Side-chain replacements in a minibinder against the anti-sigma factor antagonist of Cryptosporangium phraense

This site on the Cryptosporangium phraense anti-sigma factor antagonist poses a mixed chemical problem: a binder must cover nonpolar side chains while accommodating the hydroxyl groups and charges among them. All structures and binding outcomes here are computed, not measured.

Target sequence: MSVDRRPQDCARPPVEHFLGEKSVGTEAGVVEDGIWRLDVSVHEGTAWLRPQGDLDMETSPSLIRTAQREFTAGARRVVIDLSRVTFVDSSGIGALVTLWRTIGETPSAFAIAAPSRAALSVLETTGIDALIARAEAMPDDRTPAPEPQA

Starting binder: SELEEAPKILREFRAMVGEMSDSEKREILDAIADVYESGADSGESNSEILIKAFLKIEPILIRIRAAKQ

Predicted complex (target, then binder):
């Protein structure tokens, strides 16, 4: 019994409708008892990614994948808003430098924004705060991520 | 000792970074990235990885400083 592995035709969406428009929603987990969350907002070619919670070995892969996906999908700039990060360890630093190394090969394409006190302390201890470009924080006037619907 | 060298290296880096070119900053951050990628596989503590990173960038800082004298 051999099953043909035809990838189904994942519909290629028409692309014209997303120039400069905002887009929301990447799920990373459930926000509960300090569990990880990653909010995504795309406006005018910039993708803001705002992790909430700990940036560590368990959560860093989601940040990396999501940032790289937004860049591959056409964002000209990816900004990691660190304002809701409560803790960063060496894996979290590793995620930021991996993104800098990949997305940041394109000039001005990668930045961090608004580090929380906890994140800033670690960035300063490593010196990375002086090496990775800084951007303004995610705009606050956007709609919260829509609730998942049943 | 290497524990005492990391804070000294950080202070030297901070004194220099405002005058570094983009290429020089990239070289330093590439070296840091190499250490963090290796440390993820080794089970080293956060402090051990940080010390290794500063020891790795120290010769780069010395070269950059010499080139600007």
């Amino acid at each position: 019994m051999s099953v043909d592995r035809r990838p189904q035709d994942c519909a290629r969406p028409p692309v014209e409708h997303f120039l400069g428009e905002k887009s929301v929603g990447t799920e990373a987990g459930v926000v509960e008892d300090g569990i990880w969350r990653l909010d995504v907002s795309v406006h005018e070619g910039t993708a803001w990614l705002r992790p909430q919670g700990d940036l560590d070995m368990e959560t860093s892969p989601s940040l990396i994948r999501t940032a790289q996906r937004e860049f591959t999908a056409g964002a000209r700039r990816v900004v990691i808003d660190l304002s809701r990060v409560t803790f960063v360890d060496s894996s979290g630093i590793g995620a930021l430098v991996t993104l800098w190394r990949t997305i940041g090969e394109t000039p001005s394409a990668f930045a961090i924004a608004a580090p929380s006190r906890a994140a800033l302390s670690v960035l300063e201890t490593t010196g990375i705060d002086a090496l990775i470009a800084r951007a303004e924080a995610m705009p606050d006037d956007r709609t919260p991520a829509p609730e998942p619907q049943a | 000792s290497e524990l005492e060298e990391a804070p000294k290296i950080l202070r030297e880096f901070r004194a220099m970074v405002g005058e570094m070119s983009d290429s020089e900053k990239r070289e330093i951050l590439d070296a840091i990235a190499d250490v963090y990628e290796s440390g993820a596989d080794s089970g080293e503590s956060n402090s051990e990885i940080l010390i290794k990173a500063f020891l790795k960038i120290e010769p780069i800082l010395i070269r950059i400083r010499a080139a600007k004298q």

The binder has 69 residues, and every residue numbered 89 or above belongs to the target. Binder helix 1 meets the stretch from Glu124 to Leu131, helix 2 runs past Ser90, Val97, Trp100 and Arg101, and helix 3 reaches Ser90, Thr125 and Thr126. Each trial modifies the incumbent, the best design so far.

Trial 1 changes Ala40 to Asn and Phe54 to Trp, and predicted affinity improves over the starting design. Ala40 has no steady contact, whereas Asn hydrogen-bonds to the backbone and side chain of target Ser90. Trp54 trades packing on Thr126 for packing on Thr125 and a hydrogen bond to its backbone, which Phe cannot donate. Either replacement may supply the gain, and both are carried forward.

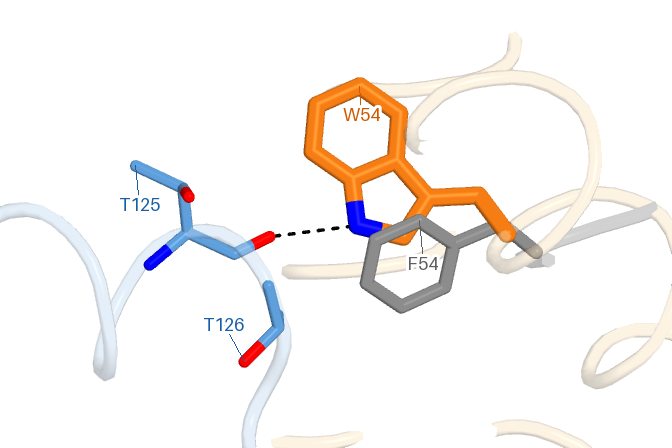
Phe54 to Trp beside Thr125 and Thr126, with the old side chain gray, the new one orange and target residues blue. These views use one predicted model apiece and draw its polar contacts as dashes; only those that persist from model to model count as bonds in the text.

Were the binder to take on Lys25 to Arg and Leu29 to Met, as in trial 2, the predicted result would be weaker binding. Position 25 stays against target Leu131, while Met29 adds Val97 and Ile128 to the leucine's contacts with Trp100, Leu131 and Ile132. Binder Arg14 stops packing on Glu124, but the contacts do not clearly explain the decline.

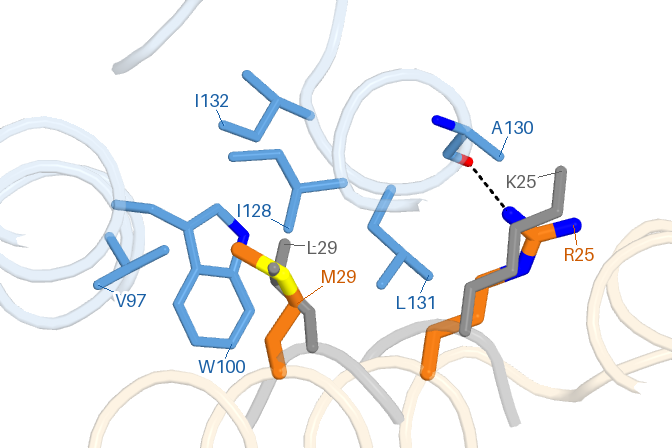
Leu29 to Met and Lys25 to Arg near target Trp100, Leu131 and Ile132.

Between the incumbent and the trial 3 variant, Val17 to Phe with Asp30 to Trp, the incumbent is predicted to bind far better. The variant cannot be placed reliably. Val17 normally rests on target Ala130 and Asp30 pairs with Arg101, so crowding by the rings or loss of the salt bridge may be responsible.

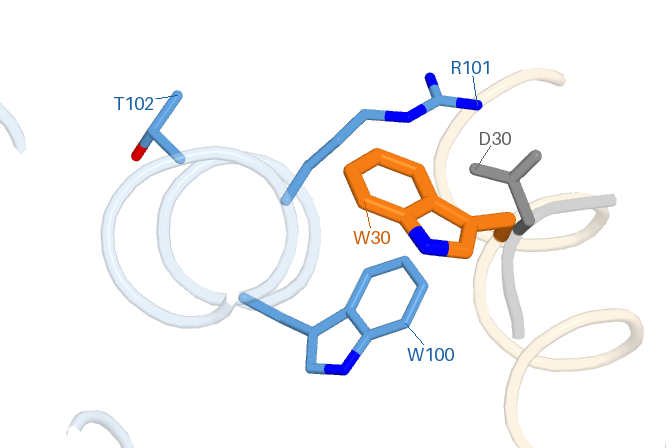
Asp30 to Trp, laid onto the earlier design's pose, near target Trp100 and Arg101.

Trial 4 changes Ile32 to Leu and Ala33 to Ile, and predicted affinity falls sharply. In the incumbent, Ile32 meets target Ile128, and Ala33 lies against Val97 and Arg101. A branched side chain may not fit the alanine's space, although the variant's binding geometry is uncertain.

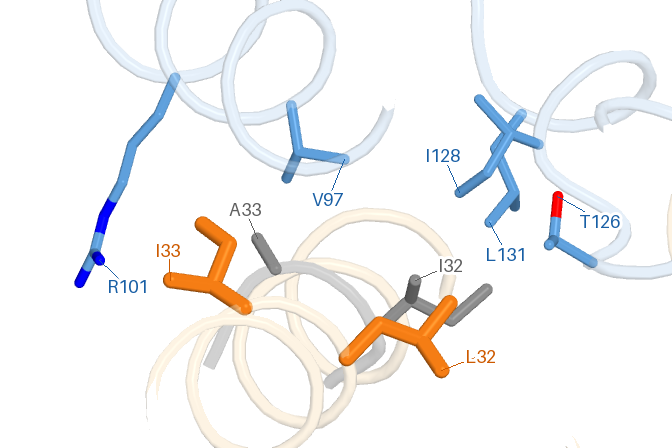
Ala33 to Ile and Ile32 to Leu near target Val97, Arg101 and Ile128.

Adopting Arg14 to His, Ala33 to Trp, Tyr36 to Val and Asn46 to Lys in trial 5 would bring a large loss of predicted binding. No dependable pose emerges. The replacements put at risk the salt bridge from Arg14 to target Asp129, packing on Val97 and Ile93, and hydrogen bonds to Ser90, so no single cause can be assigned.

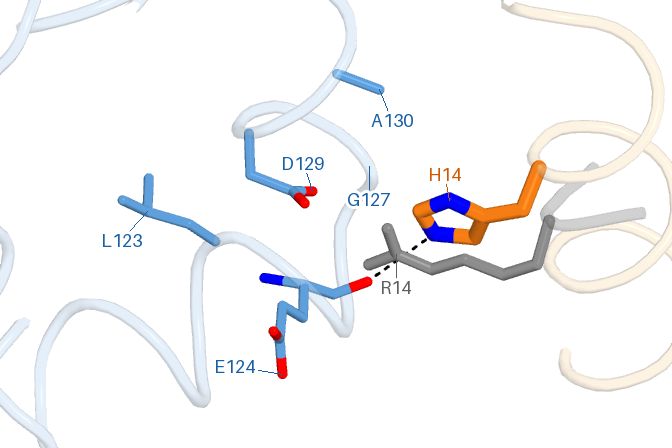
Arg14 to His near target Glu124 and Asp129.

Trial 6 sets Ala33 to Tyr, Asn40 to Leu, Asn46 to Lys and Ile49 to Thr against the incumbent, and the prediction strongly favors the incumbent. Both asparagines' hydrogen bonds to target Ser90 disappear. Tyr33 reaches Thr98, but binder Asp34 and Glu37 lose their salt bridges to Arg101, perhaps because the ring displaces the arginine.

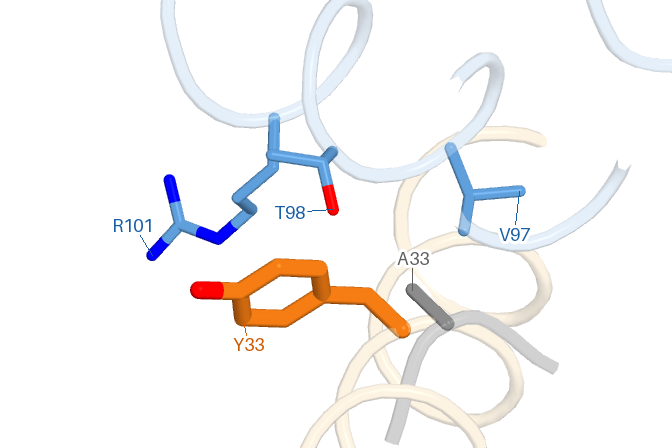
Ala33 to Tyr near target Val97, Thr98 and Arg101.

With Leu29 to Phe and Ile49 to Met, trial 7 has diminished predicted affinity. Phe29 adds target Ile128 and Met49 settles on Ser90, while Asn40 stops packing on Ser90 and Arg14 on Glu124. The added contacts may come at the expense of the existing fit.

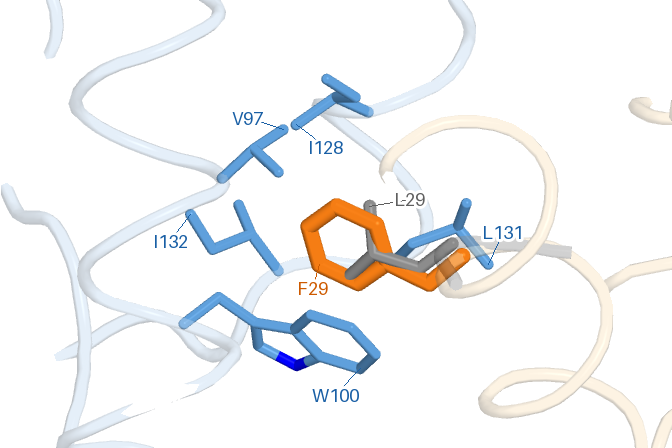
Leu29 to Phe near target Trp100, Ile128 and Leu131.

Were the binder to accept Phe13 to Lys, Leu29 to Met, Asp30 to Glu and Asp34 to Glu in trial 8, modelled binding would be far weaker. Lys13 abandons the ring's contacts with target Gly127, Ala130 and Leu131, a patch probably ill suited to a charge. Glu30 keeps the salt bridge to Arg101 but leaves Trp100, and Glu34 only grazes Arg101.

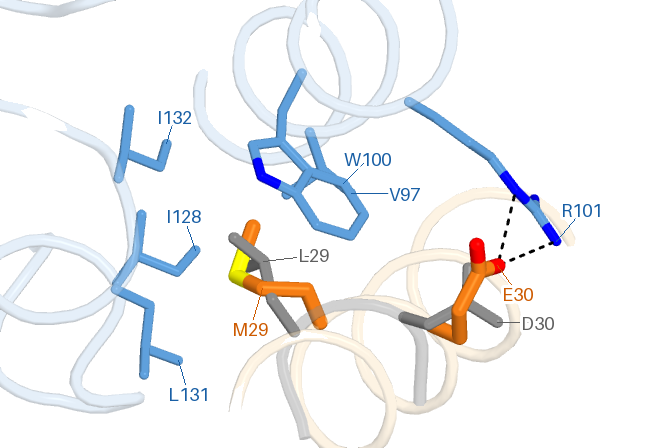
Leu29 to Met and Asp30 to Glu near target Trp100 and Arg101.

Of the incumbent and the trial 9 variant, Asp34 to Gly with Glu37 to Lys, neither is predicted to bind appreciably better. Two salt bridges to target Arg101 vanish, which suggests that they contribute little, as is common for ion pairs competing with water. The incumbent stays.

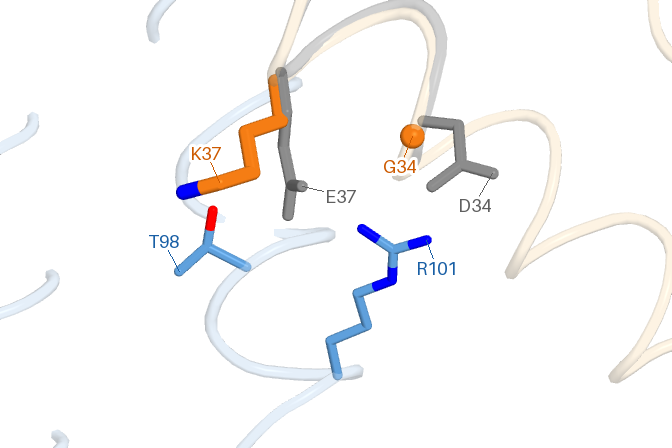
Glu37 to Lys and Asp34 to Gly near target Thr98 and Arg101.

Trial 10 changes Arg26 to Asn, Leu29 to Gln, Asp30 to Asn and Glu37 to Gln, and predicted affinity drops steeply. New hydrogen bonds form to target Trp100, Arg101 and Thr98, but position 26 leaves Trp100 and position 29 leaves Leu131 and Ile132. Polar bonds seem a poor substitute for this packing.

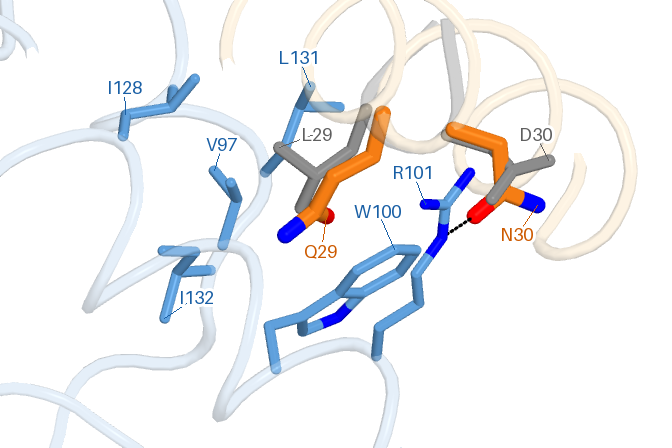
Leu29 to Gln and Asp30 to Asn near target Trp100, Arg101 and Leu131.

Taking on Leu10 to Ile, Arg26 to Lys, Tyr36 to Leu and Glu37 to Ile in trial 11 would greatly reduce expected binding. Ile10 and Lys26 keep their predecessors' partners. Leu36 gives up target Ser90 for Gly94, Ile37 cannot pair with Arg101, and binder Leu50 loses Thr125. Since trial 9 tolerates losing that salt bridge, altered packing is the likelier cause.

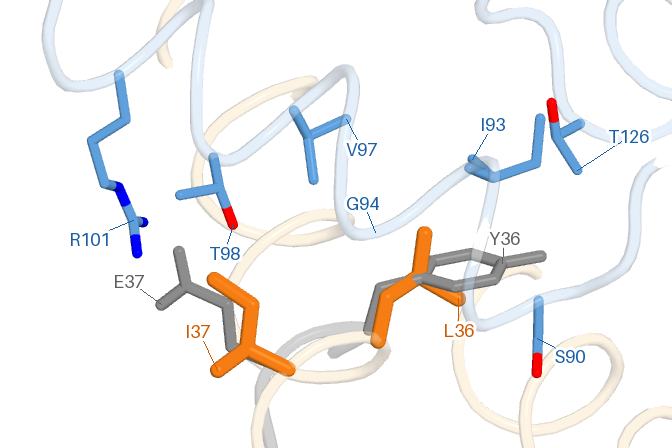
Tyr36 to Leu and Glu37 to Ile near target Ser90, Ile93 and Arg101.

Trial 12 compares Tyr36 to Ile and Leu50 to Pro with the incumbent, and the better predicted binder is the incumbent. Ile36 merely brushes the surface where Tyr rests on target Ser90 and Ile93. Pro50 keeps Thr126 but loses Thr125 and, lacking a backbone amide hydrogen, may distort helix 3.

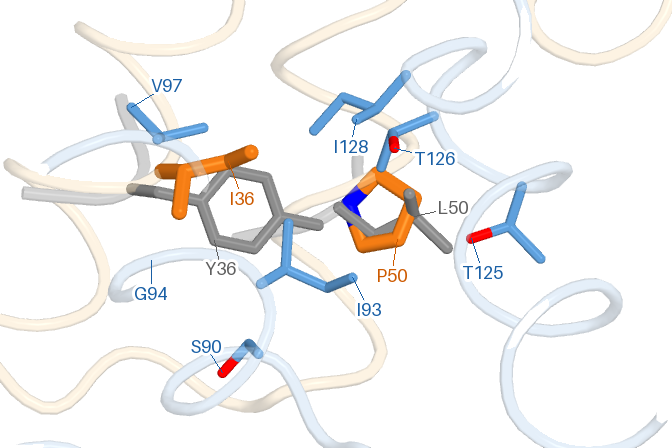
Tyr36 to Ile and Leu50 to Pro near target Ile93, Thr125 and Thr126.

Trial 13 changes Leu3 to Glu, Lys25 to Arg, Asp30 to His and Asn46 to Asp, and predicted affinity improves. Position 3 has no steady target contact, and Arg25 stays on Leu131. His30 keeps Trp100 and exchanges the Arg101 salt bridge for a hydrogen bond. Asp46 preserves both hydrogen bonds to Ser90 and adds packing on Ser90 and Asp89, despite the latter's like charge. Binder Trp54 shifts its packing from Thr125 to Thr126 and Gly127. The credit cannot be divided, and all four replacements are carried forward.

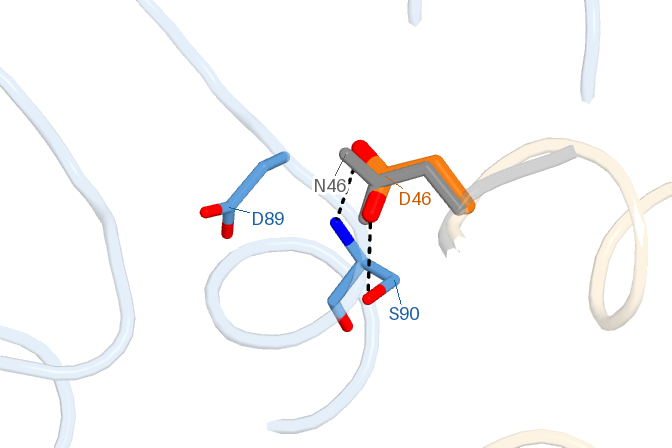
Asn46 to Asp near target Asp89 and Ser90.

Were this new incumbent to take on Arg25 to Lys and Leu29 to Phe in trial 14, predicted binding would weaken. Lys25 still meets target Leu131, Phe29 adds Val97 and Ile128, and Asp46 stops packing on Asp89. Together with trials 2 and 7, this suggests that shape matters more than reach at position 29.

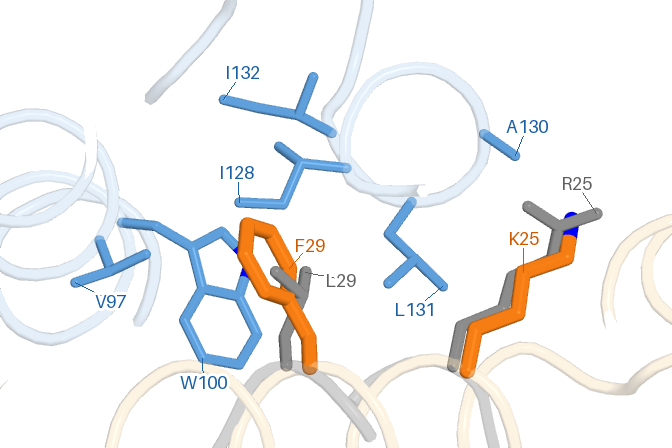
Leu29 to Phe and Arg25 to Lys near target Val97, Trp100 and Leu131.

Between the incumbent and the trial 15 variant, Arg26 to Met with Asp46 to Glu, the incumbent is expected to bind better. Met26 still lies on target Trp100 but cannot reproduce the arginine's hydrogen bond to the Gly104 backbone. Glu46 retains the aspartate's contacts, though its longer chain may cost more to immobilize.

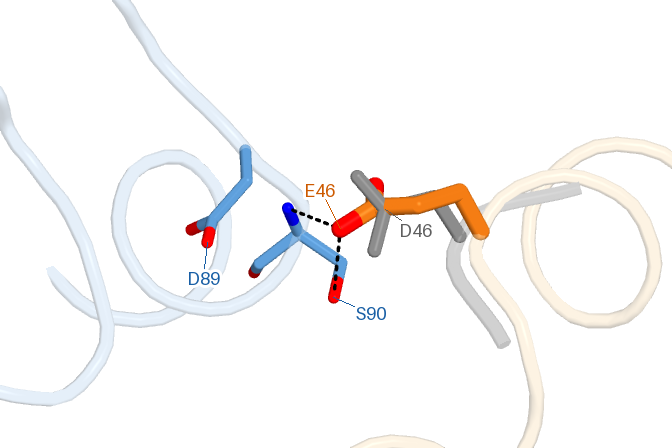
Asp46 to Glu near target Asp89 and Ser90.

With Ile32 to Thr and Asp34 to Gly, trial 16 has lower predicted affinity. Thr32 loses light contacts around target Val97 and Ile128, while Arg101 loses its salt bridge to position 34 and its hydrogen bonds to His30. Glycine is tolerated in trial 9, so the threonine or the changed surroundings may matter here.

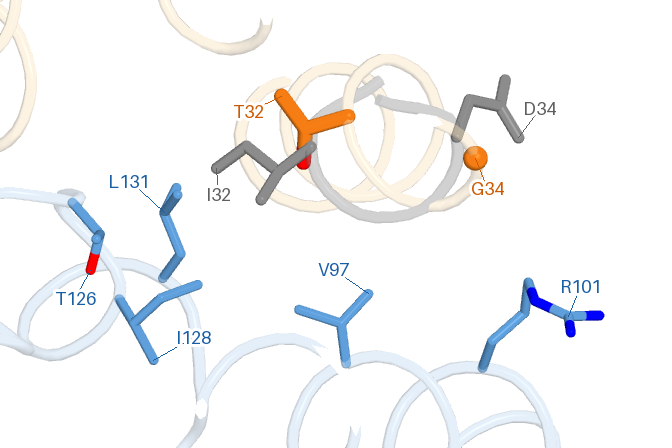
Ile32 to Thr and Asp34 to Gly near target Val97, Arg101 and Ile128.

Adopting Phe13 to Leu, Leu29 to Ile, Tyr36 to Leu and Leu50 to Val in trial 17 would cause a large loss of modelled binding. Position 13 loses target Ala130, position 29 loses Ile132, position 36 loses Ser90, and Val50 has no steady partner. Hydrophobicity alone appears insufficient when size and branching change.

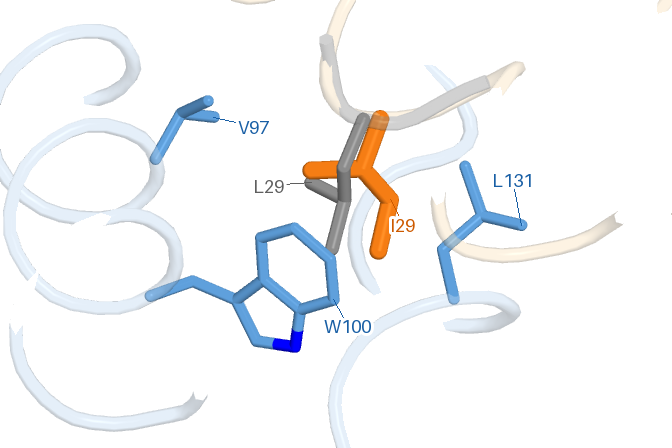
Leu29 to Ile near target Val97, Trp100 and Leu131, with the old binder laid onto the new pose.

Of the incumbent and the trial 18 variant, Arg14 to Tyr with Ala33 to Gln, the incumbent is by far the better predicted binder. Tyr14 adds packing but replaces the salt bridge to target Asp129 with a hydrogen bond. Gln33 bonds to Arg101, which loses its links to Glu37 and the His30 backbone, again suggesting limited room at position 33.

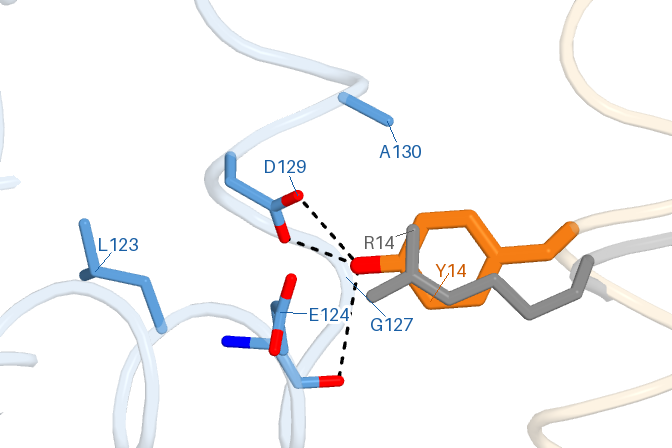
Arg14 to Tyr near target Glu124, Asp129 and Ala130.

Trial 19 changes Leu29 to Trp and Trp54 to Leu, and predicted affinity declines. Trp29 adds target Val97, Ile128 and a hydrogen bond to the Leu131 backbone. Leu54 loses the bond to the Thr125 backbone and only skims Thr125 and Thr126, which may outweigh any gain.

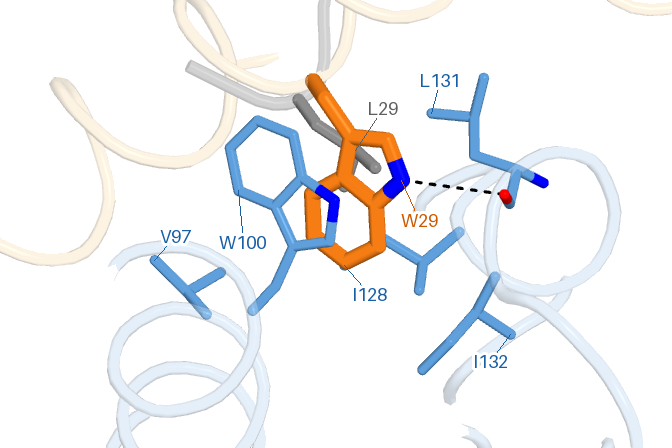
Leu29 to Trp near target Val97, Trp100 and Leu131.

The best design overall comes from trial 13 and is predicted to bind far better than the start, with a confidently modelled interface. It carries Glu3, Arg25, His30, Asn40, Asp46 and Trp54.

Final binder: SEEEEAPKILREFRAMVGEMSDSERREILHAIADVYESGNDSGESDSEILIKAWLKIEPILIRIRAAKQ

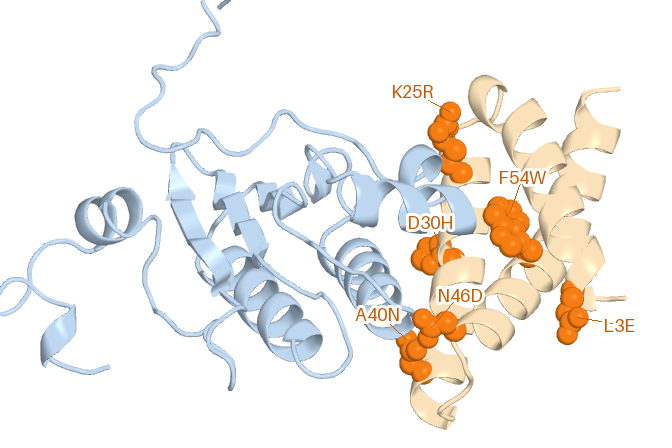
The final complex, with the target pale blue, the binder pale orange and side chains that differ from the start as orange spheres.

The predictions favor closely fitted nonpolar packing bordered by hydrogen bonds, although replacements always come in groups and individual preferences remain inferences. The packing calls for an aromatic Phe13 over target Gly127, Ala130 and Leu131, Leu29 against Trp100, Leu131 and Ile132, a small Ala33 on Val97, Tyr36 on Ser90 and Ile93, and Leu50 on Thr125 and Thr126. Around it, the favored binder offers short polar side chains at 40 and 46 to Ser90, Trp54 to the Thr125 backbone, Arg14 to Asp129, Arg26 to the Gly104 backbone, and a hydrogen-bonding residue at 30 to Arg101. The salt bridges from 34 and 37 appear less important. The predictions argue against enlarging position 33, reshaping Leu29 for extra contacts, exchanging the interface aromatics for aliphatic residues, and placing polar side chains at 13 or 29.